Interviewer: The target is an acyl-CoA thioesterase from Cyanobacteriota: MPETVTEQQHQRPWQIERAVLPQHTDHAGVMWHGSYLAWLEEARVEALRRAGLAYSDLSERGLELPVISLKIDYRQALLHGETVRVESWVLPQKGVKLPWRSAFLKANGSVAAEAHVELVLVDLSQGPGQRRLLRKAPEDLLQALEHLKKGPRQDSKAAQ

The starting design is a 77-residue minibinder: MSPITRSLVRQLAKFVRANVGVDDFVISVKRRDDPATDKTYYTLEATDPKTGLLYGRLNAVDAPDGLRFDLKAFLHN

The two are predicted to dock like this:
């Protein structure tokens, strides 16, 4: 079952680690929904940079990767003072859509939230206010996307 | 307006500005309670005030086992 194997997340995930600070929380010390979205964006930007293409390089060329779909399930609250690992996987492209999955992990390894994000590539270089959907990515982005799908470098490949 | 509704409106507005790239829109809110399951359903839509063109939608379910929400952007070339 190919989809099930991919969803078991056997590849090493791309990851970032963040501390929940007062700025991320409401008055009760519970992390805002907007903070999750911000960390998802940070996770994607960092993964892309590590895969060989800084997001700023895309932006300088008039290219952007807007989010067109985001789904998030909150299972456990994240509270001020917690350390959170955001783990992400890049899935095969679906037409123009670039799908990502992420999980927000507490220090004890439990999943606090899960997200599915779909991006598209747009070209802004044709002038102000024009967002032209691109069906084909430039070569350097294609190479970065292939690296992203494979995950960060793996250590123990020879034992298989 | 409840704190969760205010938060959802804010999130949809930020999402549309960031991902659709428009600043002039209105947000509608629909709320449905289901007392049998103790769930509250929210549907929010961001639309052009002149034309009614849909820019974004937020659906949320506030349930005893957690909150789910999904955001969609609608790009119009």

Where do they meet?

Designer: The binder's fourth strand pairs backbone to backbone with the target strand running from Ile68 to Tyr74. The binder's first helix lies against target His33, Gly34, Pro66 and Val67, and reaches target Arg131. Nothing here comes from an assay; the structures and all effects on binding are a model's predictions. Each variant is compared with the baseline, meaning the best design so far.

Interviewer: Would the A73M variant bind the target better or worse than the starting design?

Designer: Worse, by prediction. Binder Ala73, on the fourth strand, pairs with the backbone of target Ile68 and rests against that residue. Methionine keeps both interactions and reaches target Val67, while the binder's helix gains contacts too. Those additions don't explain the decline, though the longer side chain may be awkward to accommodate.

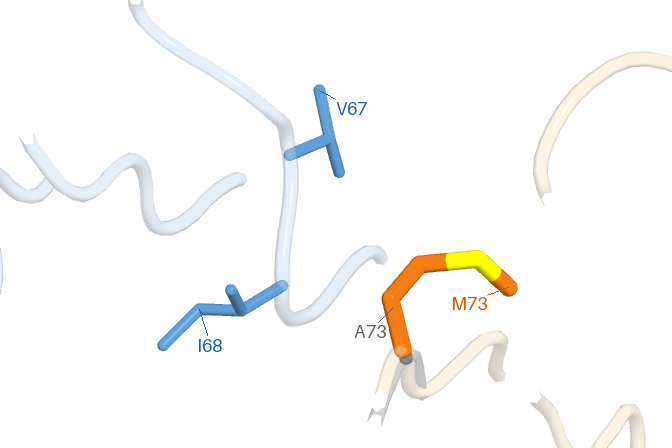
A73M beside target Val67 and Ile68, with the old side chain gray, the new one orange and target residues blue. The close-ups each come from a single predicted structure, whose polar contacts are dashed; only those that persist from model to model count as bonds in the text.

Interviewer: Does A73S hurt or help binding?

Designer: It is predicted to hurt. Serine preserves the strand pairing and hydrogen-bonds to the backbone of target Val67, but both it and binder Leu75 lose their packing against target Ile68. Taken with methionine, this suggests the position suits something small and nonpolar. Alanine stays.

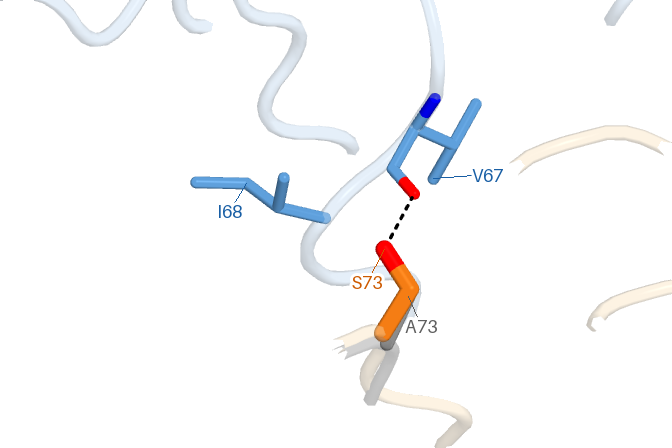
A73S with target Val67 and Ile68.

Interviewer: Does A18R render the binder less effective?

Designer: No, more effective in the model. Binder Ala18, on the first helix, only grazes target Arg131. Arginine is long and positively charged, and forms a salt bridge with target Glu41. That probably outweighs the packing lost between binder Gln11 and target His33. A18R joins the baseline.

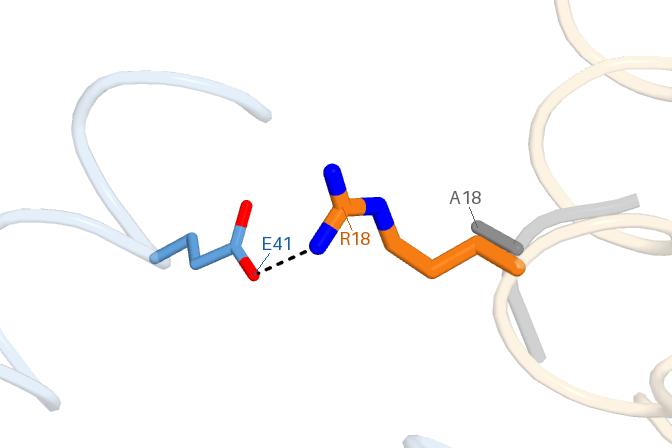
A18R with target Glu41.

Interviewer: True or false: the Q11L variant would outperform this baseline.

Designer: False, the two are expected to tie. In the baseline, binder Gln11 only brushes target His33 and Gly34. Leucine settles against target His33 and Leu37, and its helix neighbors Arg10 and Lys14 meet target Trp32. The extra packing brings no clear benefit, so glutamine remains.

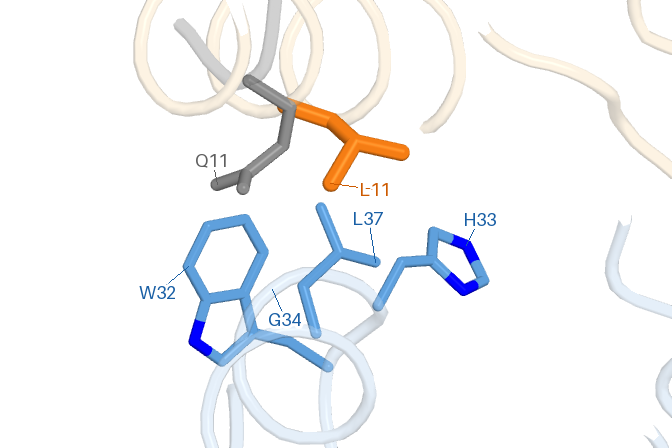
Q11L among target Trp32, His33, Gly34 and Leu37.

Interviewer: What outcome would you anticipate from S7T?

Designer: A decline in predicted binding. Binder Ser7, on the first helix, hydrogen-bonds to target His33. Threonine also has a hydroxyl, yet scarcely reaches that histidine. Its added methyl may disfavor the orientation the bond needs, and renewed packing of binder Gln11 on the histidine apparently doesn't compensate.

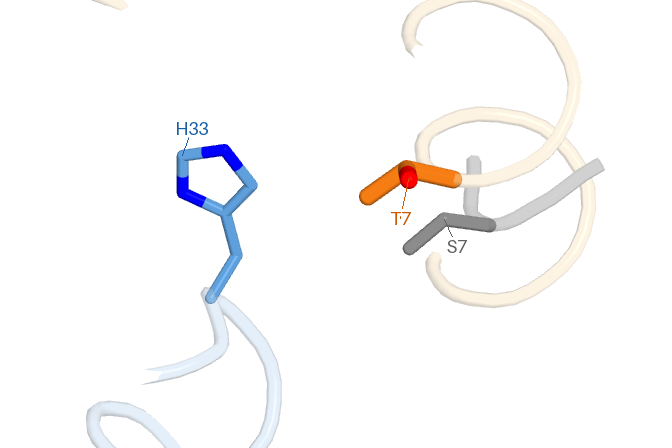
S7T with target His33.

Interviewer: Would N19Y bind better or worse than the baseline?

Designer: Worse, the model says. Binder Asn19, on the same helix, lies against target Pro66 and Val67 and hydrogen-bonds to the latter's backbone. Tyrosine retains the packing, extends to target Leu37 and bonds to target Glu41 and Arg44, but gives up the backbone bond. The short amide's fit may be worth more than those additions.

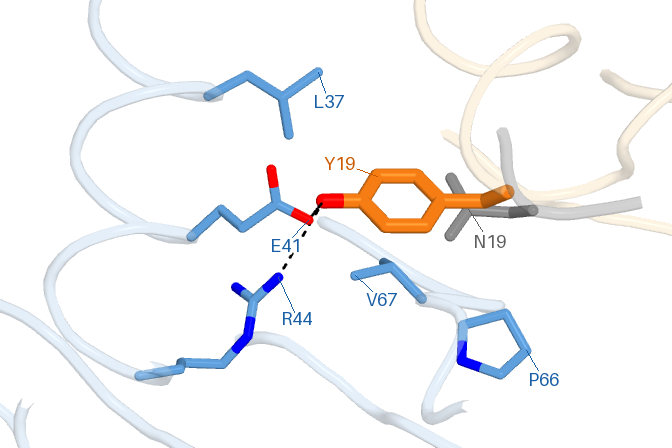
N19Y among target Leu37, Glu41, Arg44, Pro66 and Val67.

Interviewer: Say whether L8P hurts or helps.

Designer: Neither, as computed. Binder Leu8 has only a marginal contact with target His33, and proline has no lasting target contact. That histidine loses binder Leu67 as a partner and gains binder Gln11. Proline often disrupts helices, so its tolerance here may reflect its place early in this one. The baseline keeps leucine.

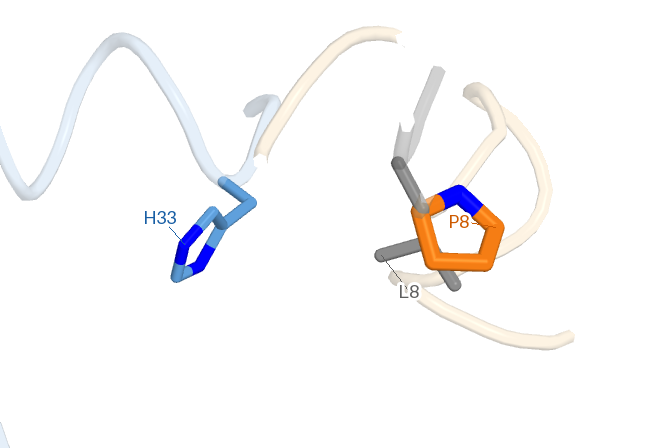
L8P with target His33.

Interviewer: Does F69Y make the binder less effective?

Designer: Yes, its predicted binding is weaker. Binder Phe69, on the fourth strand, sits among target His33, Leu37, Ile72 and Tyr74. Tyrosine maintains the backbone pairing with target Ile72 and adds a hydrogen bond to target Tyr74, but loses target Leu37. A hydroxyl may be costly in this largely nonpolar patch, even with a partner.

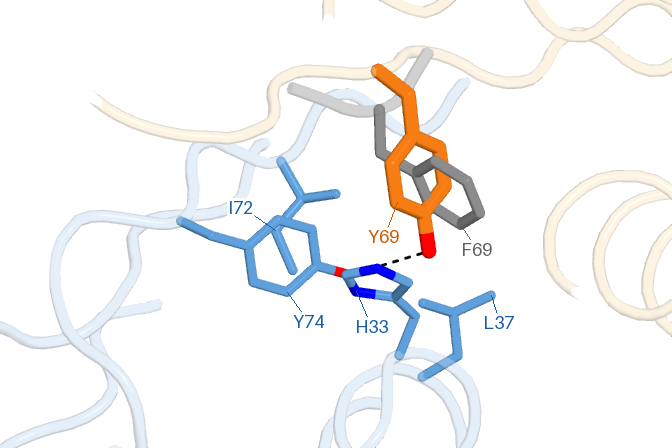
F69Y among target His33, Leu37, Ile72 and Tyr74.

Interviewer: True or false: F15M together with D70N would beat the baseline.

Designer: False, it is predicted to fall far short. Binder Phe15 rests on target Val67 from the helix, whereas methionine finds no stable contact. On the strand, binder Asn70 still touches target Lys71 but lacks aspartate's complementary charge. Binder Lys72 also loses contact with target Ser69. Lost packing and lost charge could both matter, and this variant can't separate them.

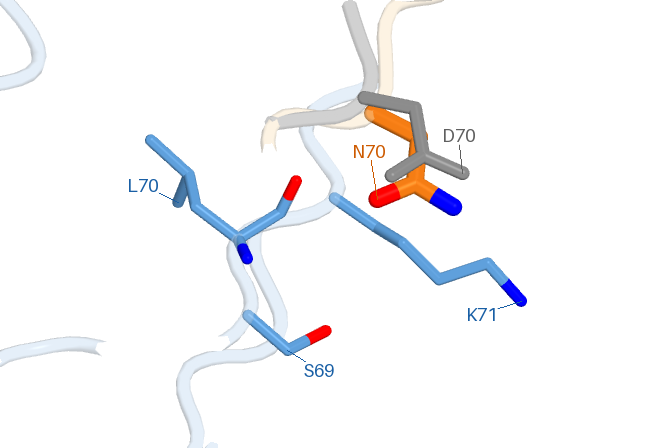
D70N with target Ser69, Leu70 and Lys71.

Interviewer: What would you anticipate from I4L with D70E?

Designer: An improvement in modelled binding. Binder position 4 has no persistent target contact with either side chain. Binder Glu70 lies against target Lys71 as aspartate does, and its longer reach may place the negative charge better. Binder Lys72 also no longer sits close to that like-charged lysine, although the same is true with F15M and D70N. Neither replacement can take sole credit, and both enter the baseline.

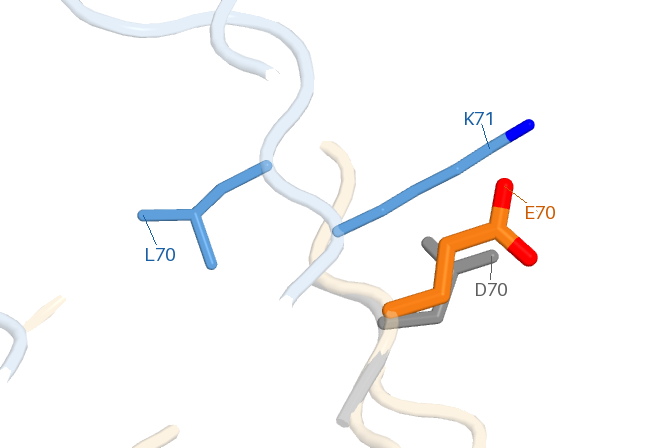
D70E with target Leu70 and Lys71.

Interviewer: Would F69E bind better or worse than that new baseline?

Designer: Far worse, by prediction. Binder Phe69 contacts target His33, Ile72 and Tyr74, while glutamate holds none of them, not even through its backbone. The binder shifts, breaking the links from its Arg18, Asn19 and Val20 to target Glu64, Pro66 and Arg131, respectively. The likely cause is the cost of burying a charge in a nonpolar patch.

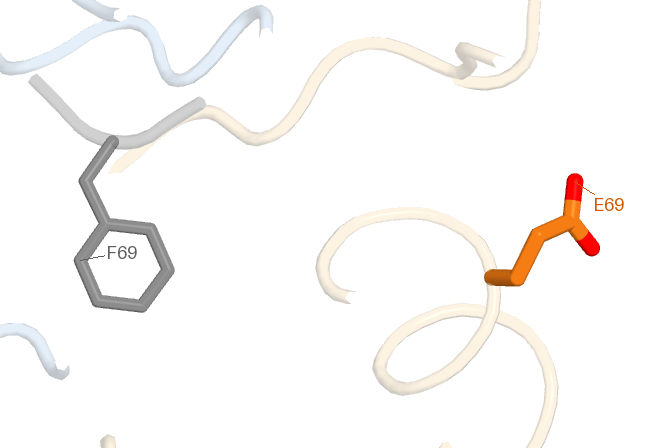
F69E, with the old binder laid onto the new pose and no target residue near enough to draw.

Interviewer: On the current baseline, does Q11L hurt or help?

Designer: Neither, according to the model. Binder Gln11 here lightly touches target Gly34 and Leu37. Leucine again nestles against target His33 and Leu37, and binder Arg10 meets target Trp32, while binder Asn19 loses target Pro66. A tie in both backgrounds suggests that greasier packing here offers little. Glutamine stays.

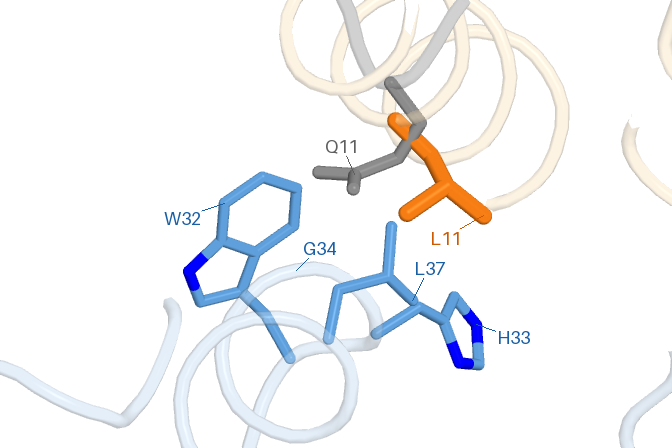
Q11L with target Trp32, His33, Gly34 and Leu37.

Interviewer: Does N77S render the binder less effective?

Designer: No, it is expected to be about equally effective. Asn77, at the binder's C-terminus, only skims target Arg131 and Arg132, and serine skims just the former. Exchanging small polar residues at such a loose contact plausibly matters little, and the baseline is unchanged.

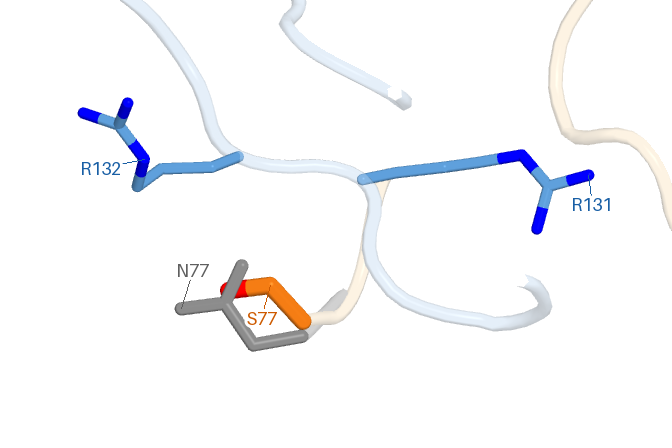
N77S with target Arg131 and Arg132.

Interviewer: True or false: L71I would outperform the baseline.

Designer: False, it is predicted to underperform. Binder Leu71 pairs with the backbone of target Leu70 and presses against it. Isoleucine does both too, and binder Gln11 gains contact with target Gly34, so the contacts don't account for the result. Branching closer to the backbone may simply fit less well.

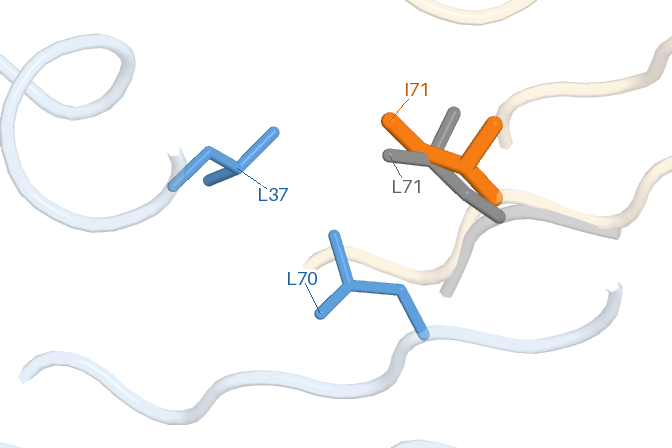
L71I with target Leu37 and Leu70.

Interviewer: What would you expect from E70L combined with N77W?

Designer: A decline in computed binding. Tryptophan turns the binder's loose terminal contact into packing against target Val122, Arg131, Arg132 and Leu133. Binder Leu70 still touches target Lys71 but offers no opposite charge. Meanwhile, binder Arg18 loses its salt bridge to target Glu64, and binder Asn19 loses target Pro66. Removing the acid may be the problem, but either replacement could be responsible. Neither is kept.

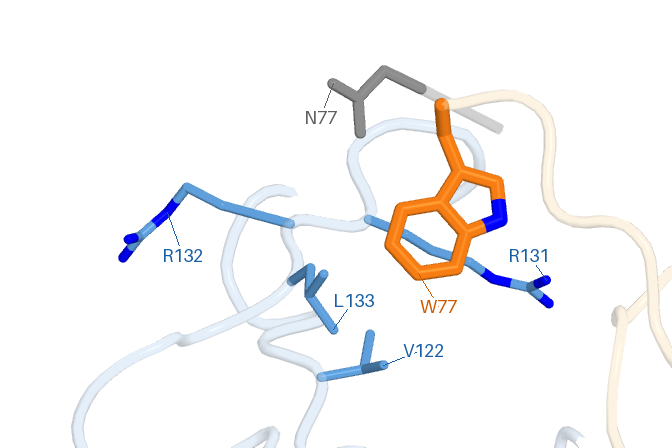
N77W among target Val122, Arg131, Arg132 and Leu133.

Interviewer: Would F69V bind better or worse than the baseline?

Designer: Better, the model predicts. Valine keeps the backbone pairing with target Ile72 and the packing on target Tyr74, giving up the ring's contacts with target His33 and Ile72. Binder Ser7 now hydrogen-bonds to target His33, binder Gln11 leans on that histidine, and binder Arg10 meets target Trp32, though binder Asn19 loses target Pro66. Valine suits strands and stays nonpolar, unlike tyrosine or glutamate, and its smaller size may let the helix settle in. F69V is carried forward.

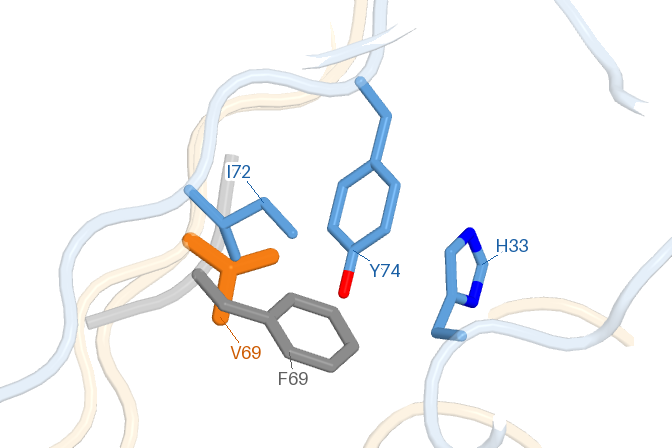
F69V with target His33, Ile72 and Tyr74.

Interviewer: Which design ranks highest overall?

Designer: The one carrying I4L, A18R, F69V and D70E, which has a confidently modelled interface and is predicted to bind far better than the start: MSPLTRSLVRQLAKFVRRNVGVDDFVISVKRRDDPATDKTYYTLEATDPKTGLLYGRLNAVDAPDGLRVELKAFLHN

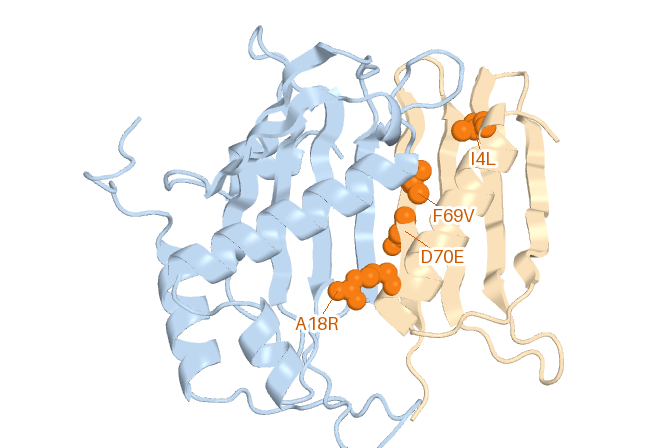
The whole final complex, with the target pale blue, the binder pale orange and side chains that differ from the start as orange spheres.

Interviewer: So what does this target want from a binder?

Designer: The predictions favor a strand whose positions 67, 69, 71 and 73 pair with target Tyr74, Ile72, Leu70 and Ile68. These binder side chains do best when nonpolar and of a particular shape: valine at 69, leucine rather than isoleucine at 71, and alanine at 73. An acid at binder 70, facing target Lys71, fits the results, although no variant isolates it.

On the binder's helix, they favor Ser7 for its hydrogen bond to target His33, Arg18 for salt bridges to target Glu41 and Glu64, and Asn19 for the backbone of target Val67. Binder Phe15, against target Leu37 and Val67, seems worth keeping, on less direct evidence. Binder positions 8, 11 and 77 tolerate the single replacements tried.

The predictions argue against a hydroxyl or, above all, a negative charge at binder 69, against bulk or polarity at 73, and against trading the hydrogen bonds at 7 and 19 for larger side chains, even when those touch more of the target.